The target is Carrier domain-containing protein.

Target sequence: MDKAAFFAAIAEILEVDGSGLTGEENVRDIGNWDSLSVISFVAMVDSDLGRIVDGEKLKSAVTLNDLAAVAGL

Starting antibody Fv, numbered sequentially along each chain: VH: EVQLVQSGAEVKKPGSSVKVSCKASGGTVSILLISWVRQAPGQGLEWMGVILPNYGVANYAQKFQGRVTITADESTSTAYMELSSLRSEDTAVYYCARAVVRINNMYIDYWGQGTLVTVSS VL: NFMLTQPHSVSESPGKTVTISCTRSSGSIRLRYVQWYQQRPGSAPTTVIYENNKRFSGVPDRFSGSIDSSSNSASLTISGLKTEDEADYYCQSYHPKYSGVVFGGGTKLTVL

Folding the sequences together gives this model.
């Protein structure tokens, strides 16, 4: 999974238009990042990337690039 | 294959609380997602919420927000559902279930045996 | 918010084919996956179909699922109907921003 596909996946979790995402965006500015978003993200990284998300790094993530780094991209 | 074993039936008075346990065993998943579903006598299935235990993150159906608390103990692979301010309408079988979450889906792959909670005066 | 509507009951004879419908009240049935669960009397539900049309482990291939965009519905089809298939069947879908997990009202299948 490349970063463009990753940003599209995050946009899908948030139910927003993923076009034009650069990675610099604050994830909470582009959509409603709530507990189901967290659960969906952690589950996706496990199922699609075979990785376990570090919860402390996830708590401190702000941008889409931060989420990509938490996913090991 | 995952097994989910729940605590035994309970009889409660209105206004009290109940806490049902659900012990998971088997399988090879690194992430355990536990959902709770109830079924009143002669009625359908009703989703209550889900927990991602390793991260302390739970989400609740709006109907139960404020009355339900879902928790987990990772060291014992056990999830808990606590429902407070019980009413006679809360009489139901309560199921724990392992959830599988995807971007466009949440579904259940394994179900516990159910716990009957009866609320009567 | 959306609802999933199922017929209250269906019946059919052994060896025949039955189809149980599940109609979504708002939003497209194609945008979110549909699951099907079987519940025999006195027992916990078991998972039959996930992701619209995938059979769960151990489920006979006479069980199949489909979706139909024109009627905005999903269907569970059971061919070669057996008396052991007599049960309640629930469809289920998911919406992360509105309802979370939503179950249909359930359909009682009677065999014969």
């Amino acid at each position: 999974m490349d970063k463009a596909a990753f940003f599209a996946a995050i946009a899908e979790i948030l139910e927003v238009d993923g076009s034009g995402l650069t990675g610099e965006e604050n994830v909470r500015d582009i959509g409603n990042w709530d507990s189901l978003s967290v659960i969906s993200f952690v589950a996706m990284v496990d199922s699609d990337l075979g990785r376990i998300v570090d919860g402390e790094k996830l708590k401190s993530a702000v941008t889409l690039n931060d989420l990509a780094a938490v996913a090991g991209l | 294959e995952v097994q989910l074993v729940q605590s035994g039936a309970e009889v409660k008075k209105p206004g009290s609380s109940v806490k049902v346990s659900c012990k998971a065993s088997g399988g090879t998943v690194s992430i355990l997602l536990i959902s709770w579903v109830r079924q009143a006598p002669g009625q359908g299935l009703e989703w209550m919420g889900v927990i991602l235990p390793n991260y302390g993150v739970a989400n609740y159906a709006q109907k139960f927000q404020g009355r339900v608390t879902i928790t987990a103990d990772e060291s014992t692979s056990t999830a808990y559902m606590e429902l407070s301010s019980l009413r006679s309408e809360d009489t139901a079988v309560y199921y724990c279930a392992r959830a599988v979450v995807r971007i466009n889906n949440m579904y259940i792959d394994y179900w516990g045996q159910g716990t009957l909670v009866t609320v009567s005066s | 918010n959306f609802m999933l509507t199922q017929p209250h009951s269906v019946s059919e004879s052994p060896g025949k084919t039955v189809t149980i419908s599940c109609t979504r009240s708002s939003g497209s049935i194609r945008l979110r996956y549909v699951q099907w669960y079987q519940q025999r009397p006195g027992s916990a539900p078991t998972t039959v179909i996930y992701e619209n049309n995938k059979r769960f482990s151990g489920v006979p291939d006479r069980f199949s699922g489909s979706i139909d965009s024109s009627s905005n519905s999903a269907s569970l089809t059971i061919s070669g109907l057996k008396t052991e298939d007599e049960a309640d069947y629930y469809c289920q879908s998911y919406h992360p921003k509105y309802s979370g997990v939503v179950f249909g009202g359930g359909t009682k299948l009677t065999v014969l």

Every structure and outcome here reflects a computed view of the interface, not a laboratory measurement.

Round 1. Light Y94 only grazes target L36 and S40. Does the light Y94I variant bind better or worse than the starting design?

Result: Far worse; predicted binding drops sharply. I94 has no stable contact, and heavy N59, heavy N104 and light K97 all lose packing against the target. The tyrosine ring may support the surrounding loops despite touching the target so lightly.

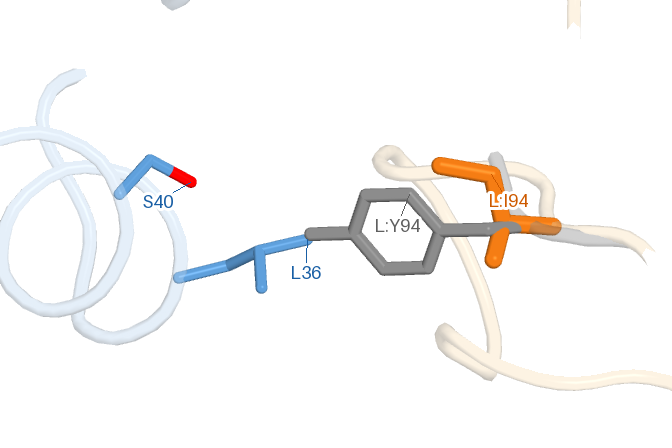
Light Y94I, with the old side chain in gray, the new one in orange, and target L36 and S40 in blue. Throughout, dashed lines are the polar contacts of just the one model drawn; the text follows the consensus of the predictions, so the two can differ.

Round 2. Light H95 just brushes target E15. Is light H95G a favourable change?

Result: Yes, it is predicted to be favourable, and this variant becomes the current lead. G95 makes no lasting contact, heavy N104 loses its packing with target E12, and light K97 lets go of target L14 and N32. The contacts do not explain the gain, though glycine may relax the loop.

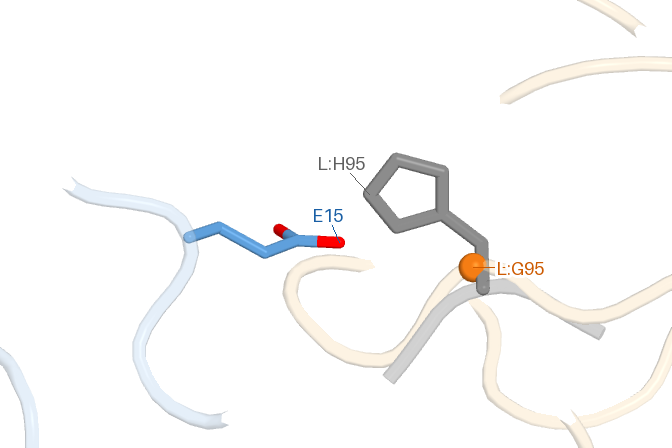
Light H95G beside target E15.

Round 3. Heavy I103, in CDR-H3, lies against target A9, E12, I13 and M44. Can heavy I103V be regarded as beneficial?

Result: Yes, the modelled effect is beneficial, and the replacement is kept. Valine reaches the same residues, and heavy N104 again rests on target E12. This largely nonpolar helical patch seems not to need isoleucine's extra carbon.

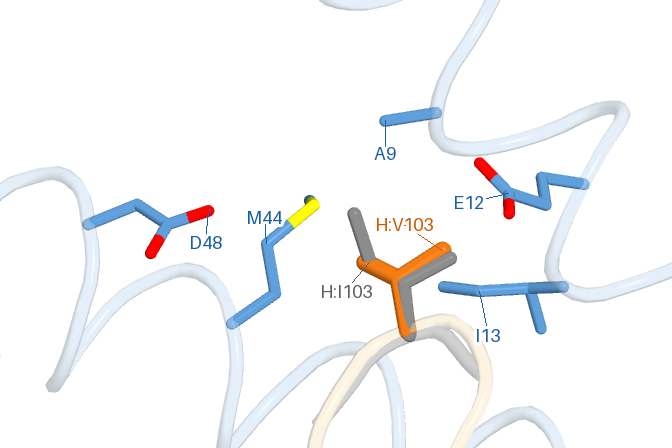
Heavy I103V among target A9, E12, I13 and M44.

Round 4. Heavy Y55, in CDR-H2, covers target V42, V53 and G55 and hydrogen-bonds to the backbone of that V53. Is heavy Y55F going to bind worse?

Result: No, it is expected to bind about equally, and tyrosine stays. Phenylalanine preserves the packing without the hydrogen bond, suggesting that the ring matters more than the hydroxyl.

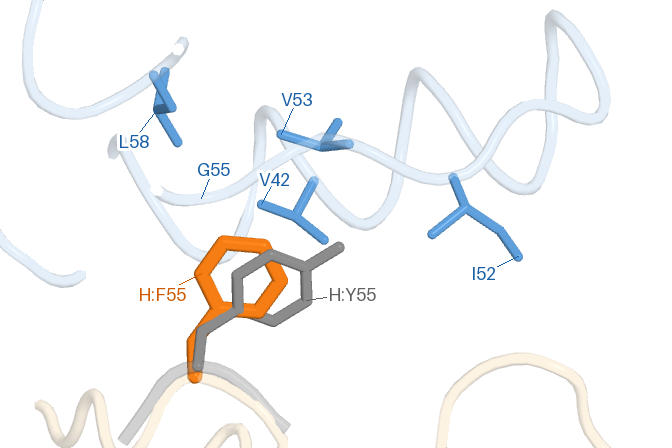
Heavy Y55F near target V42, V53 and G55.

Round 5. Heavy V57 sits on target S35, V38 and I39, at the start of a helix. Does heavy V57Y favour binding or disfavour it?

Result: It disfavours predicted binding and is dropped. Tyrosine holds target V38 and I39 but loses S35, while light K97 parts from target E15. The ring is probably too bulky to sit as valine does.

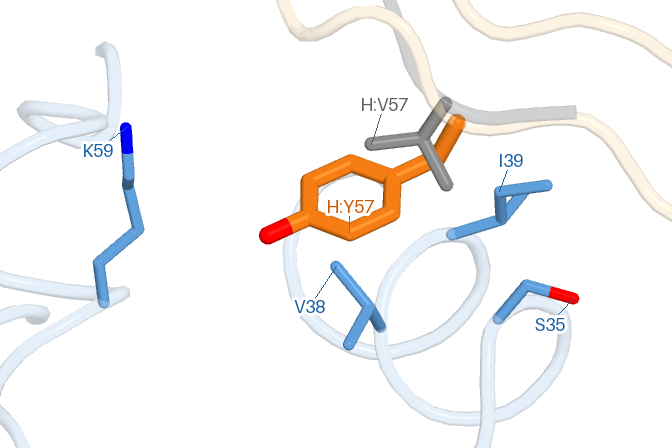
Heavy V57Y with target S35, V38, I39 and K59.

Round 6. Heavy V57 touches target S35, V38 and I39. Light R32 lies along target E15, forms a salt bridge with it and hydrogen-bonds to the target E12 backbone. Does heavy V57S with light R32Y outperform the current lead?

Result: No, the pair is computed to underperform by a wide margin. S57 keeps target S35 and I39 but not V38, and Y32 has no consistent partner. Heavy N59, V101 and V103 lose contacts, although heavy R102 and light K97 gain some. Losing the charge pair and some nonpolar surface could both hurt, but their effects cannot be separated.

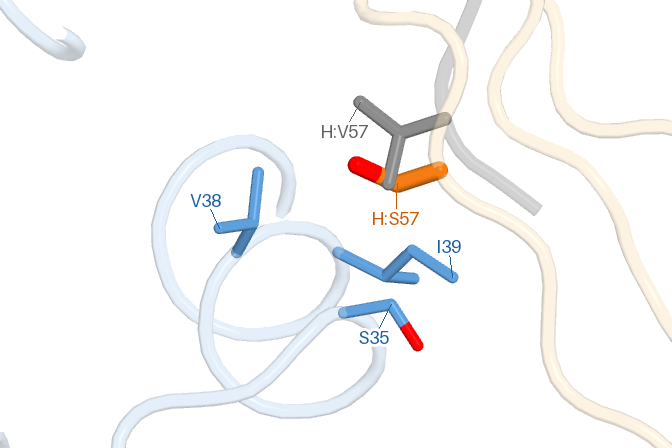
Heavy V57S beside target S35, V38 and I39.

Round 7. Light Y94, in CDR-L3, makes only glancing contact with target L36 and S40. Does light Y94E bind better or worse than the current lead?

Result: Far worse; modelled binding falls steeply. E94 finds no stable partner, and light R32 loses packing with target E15, though light K97 gains polar links to target N32, D34 and S37. Glutamate may be unwelcome near an acidic target, but isoleucine also fares badly, so losing tyrosine is the likelier shared cause.

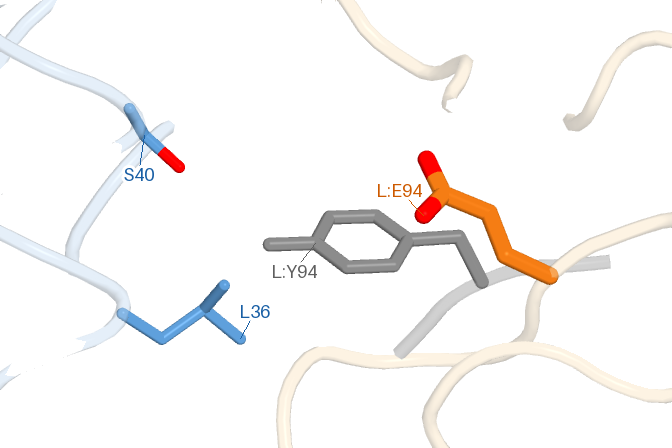
Light Y94E near target L36 and S40.

Round 8. Heavy N59 hydrogen-bonds to target S35 and leans on L36, while heavy N104 touches and hydrogen-bonds to target E12. Is heavy N59V with heavy N104Y a favourable change?

Result: No, the prediction is unfavourable, and neither is kept. The new side chains meet the same residues without the hydrogen bonds. The heavy A58 backbone also loses its bond to target S35, and heavy V57 and light R32 lose some packing. The missing polar bonds may explain the drop, but neither replacement can be singled out.

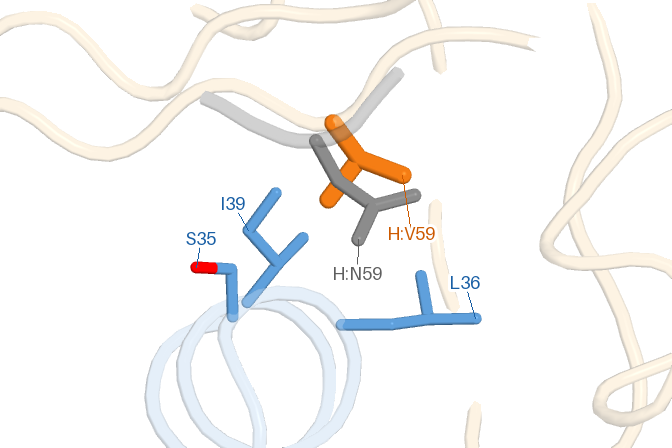
Heavy N59V with target S35, L36 and I39.

Round 9. Light P96, in CDR-L3, rests against target E15. Can light P96K be regarded as beneficial?

Result: Yes, it is predicted to be beneficial and joins the current lead. K96 lies against target L14 and E15, bonds to E15 through its own backbone, hydrogen-bonds to the target N32 backbone and forms a salt bridge with target D34. A long, positive side chain appears to suit these acidic loops, playing much the role light K97 has in the starting design.

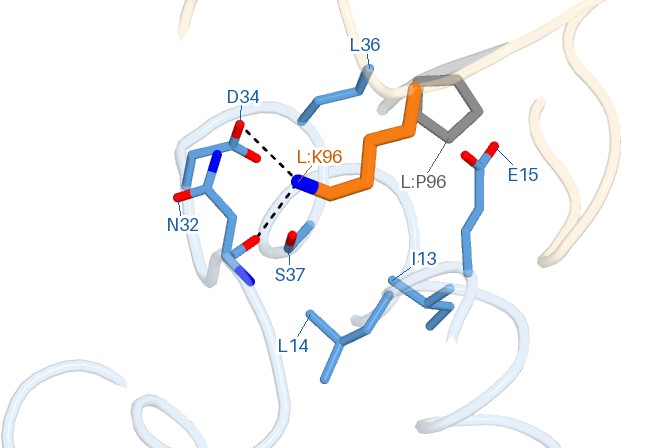
Light P96K among target L14, E15, N32 and D34.

Round 10. Heavy V101 nestles against target I39, S40 and A43 along one helix. Is heavy V101F going to bind worse?

Result: Yes, it is expected to bind worse, so valine stays. The ring keeps target I39 and S40 but exchanges A43 for L36. Heavy L33 picks up target I39, while heavy I31 loses target A43. A large side chain probably disturbs the close fit around that small alanine.

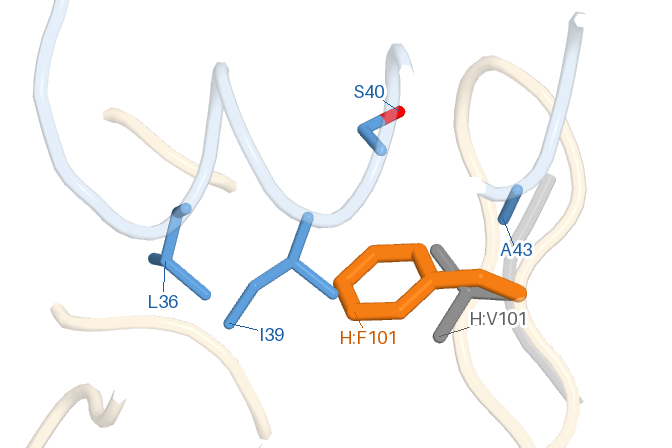
Heavy V101F with target L36, I39, S40 and A43.

Round 11. Heavy V57, in CDR-H2, meets target S35, V38 and I39. Does heavy V57I favour binding or disfavour it?

Result: Neither, it seems from the prediction, and the current lead stands. Isoleucine retains target S35 and I39 without V38, so a slightly larger branched side chain appears tolerable.

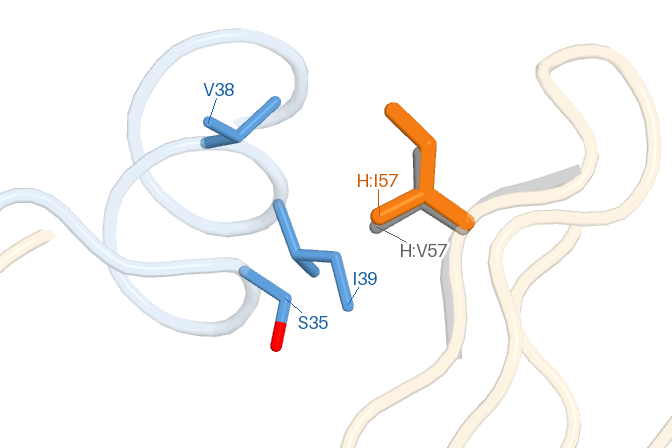
Heavy V57I beside target S35, V38 and I39.

Round 12. Light R32, in CDR-L1, runs alongside target E15 and forms a salt bridge with it. Does light R32K outperform the current lead?

Result: No, computed performance is on par, and arginine stays. Lysine reproduces both interactions, suggesting that either positive side chain serves.

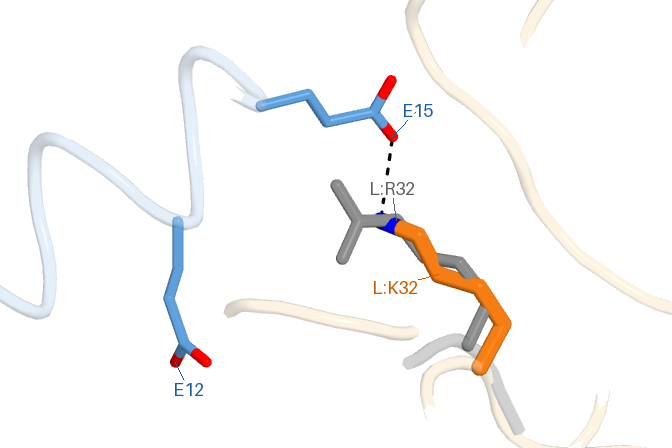
Light R32K near target E12 and E15.

Round 13. Light S99 and light V101, both in CDR-L3, have no lasting contact with the target. Does light S99G with light V101M bind better or worse?

Result: Neither; predicted binding is about the same, and the pair is left out. The new residues do not engage the target either, which may be why little changes.

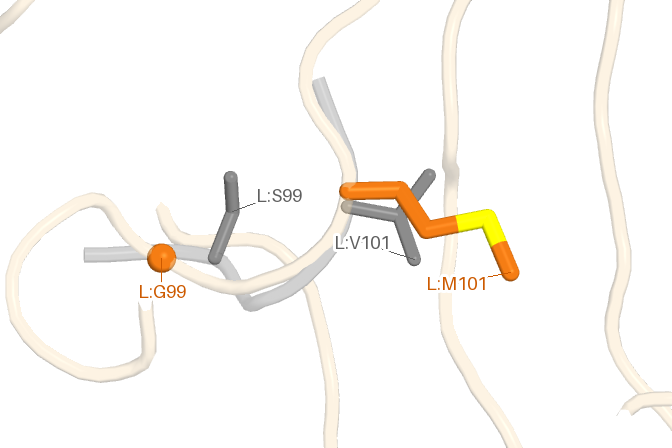
Light S99G and light V101M, with no target residue close enough to be drawn.

Round 14. Heavy Y55 lies over target V42, V53 and G55, with a hydrogen bond to the target V53 backbone. Is heavy Y55R a favourable change?

Result: No, it is modelled as unfavourable. Arginine keeps the hydrogen bond and target V42 and V53, but loses G55. Heavy I31 shifts from target A43 to V42, heavy L52 loses target I39, and heavy V57 loses target V38. Since phenylalanine is tolerated, the aromatic face seems to be what counts.

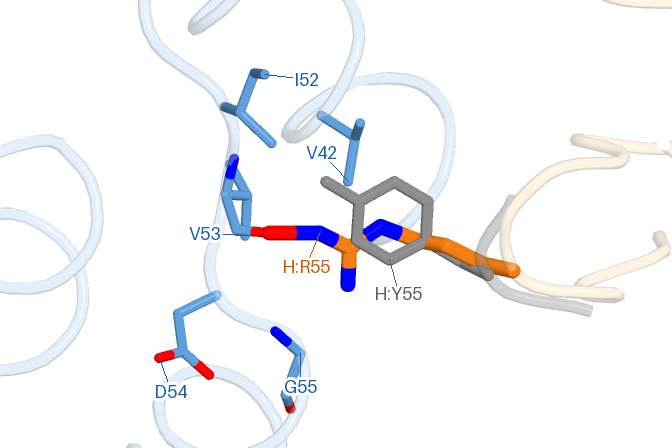
Heavy Y55R with target V42, V53, D54 and G55.

Round 15. Heavy P53, in CDR-H2, has no stable target contact, while light R32 touches target E15 and pairs with its charge. Can heavy P53V with light R32K be regarded as beneficial?

Result: Yes, the pair is predicted to be beneficial, and both are carried forward. K32 keeps the interactions with target E15, heavy V53 makes no lasting contact, and heavy N104 loses packing with target E12. Light R32K alone is neutral on the same lead, which points to heavy P53V or the combination. The contacts do not explain the gain.

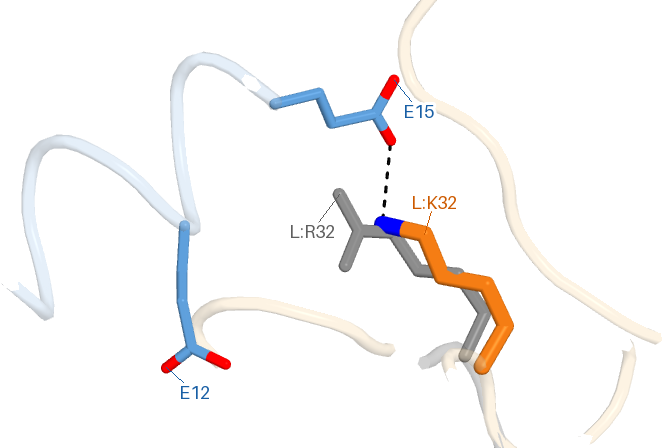
Light R32K beside target E12 and E15.

Round 16. Heavy V57 still touches target S35, V38 and I39, now from a loop carrying heavy V53. Is heavy V57I going to bind worse here?

Result: No, it is expected to bind about equally, and valine stays. Isoleucine again gives up target V38. Heavy N104 gains a hydrogen bond to target E12 and light K96 settles against target S37, with no evident net benefit.

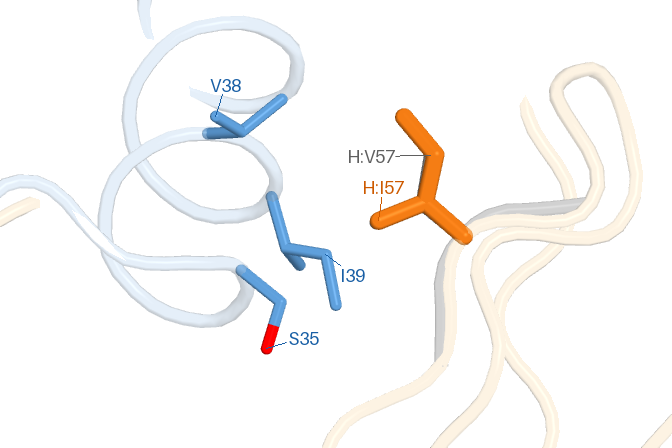
Heavy V57I with target S35, V38 and I39.

Round 17. Heavy V103 now contacts target E12, I13 and M44. Does heavy V103I, which restores the starting residue, favour binding or disfavour it?

Result: Neither, as modelled, and valine is retained. Isoleucine adds target A9 to those contacts. Valine's advantage in round 3 may therefore depend on the rest of the design.

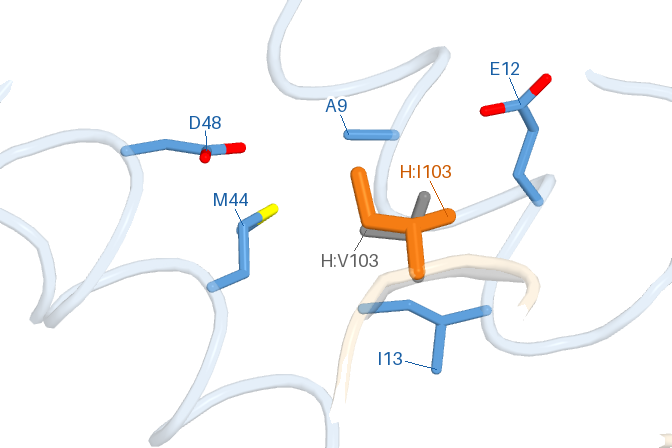
Heavy V103I among target A9, E12, I13 and M44.

The best design overall is the lead from round 15, carrying heavy P53V and I103V with light R32K, H95G and P96K. It is predicted to bind far better than the starting design, and its interface is modelled with confidence.

Final sequence: VH: EVQLVQSGAEVKKPGSSVKVSCKASGGTVSILLISWVRQAPGQGLEWMGVILVNYGVANYAQKFQGRVTITADESTSTAYMELSSLRSEDTAVYYCARAVVRVNNMYIDYWGQGTLVTVSS VL: NFMLTQPHSVSESPGKTVTISCTRSSGSIRLKYVQWYQQRPGSAPTTVIYENNKRFSGVPDRFSGSIDSSSNSASLTISGLKTEDEADYYCQSYGKKYSGVVFGGGTKLTVL

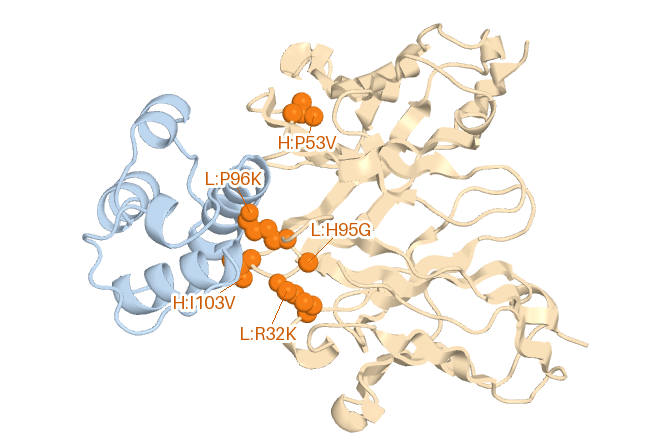
The whole final complex, with the target in pale blue, the binder in pale orange and the side chains that differ from the start as orange spheres.

Against the target helix running from S35 to S47, the predictions favour compact nonpolar side chains at heavy 57 and 101, alongside heavy I31 and L52, and an aromatic ring at heavy 55. Valine or isoleucine at heavy 103 covers target I13 and M44. Hydrogen bonds border this surface, from heavy S30 to target D46 and from heavy A58 and N59 to target S35.

At the target's acidic loops, they favour positive charge: lysine or arginine at light 32 for target E15, and lysine at light 96 for target D34. They also favour tyrosine at light 94, glycine at light 95 and, at least alongside light K32, valine at heavy 53, although these residues touch the target little if at all.

The predictions argue against large rings at heavy 57 or 101, arginine at heavy 55, and isoleucine or glutamate at light 94. On the less certain evidence of paired replacements, they also argue against removing the charge at light 32 or the asparagines at heavy 59 and 104.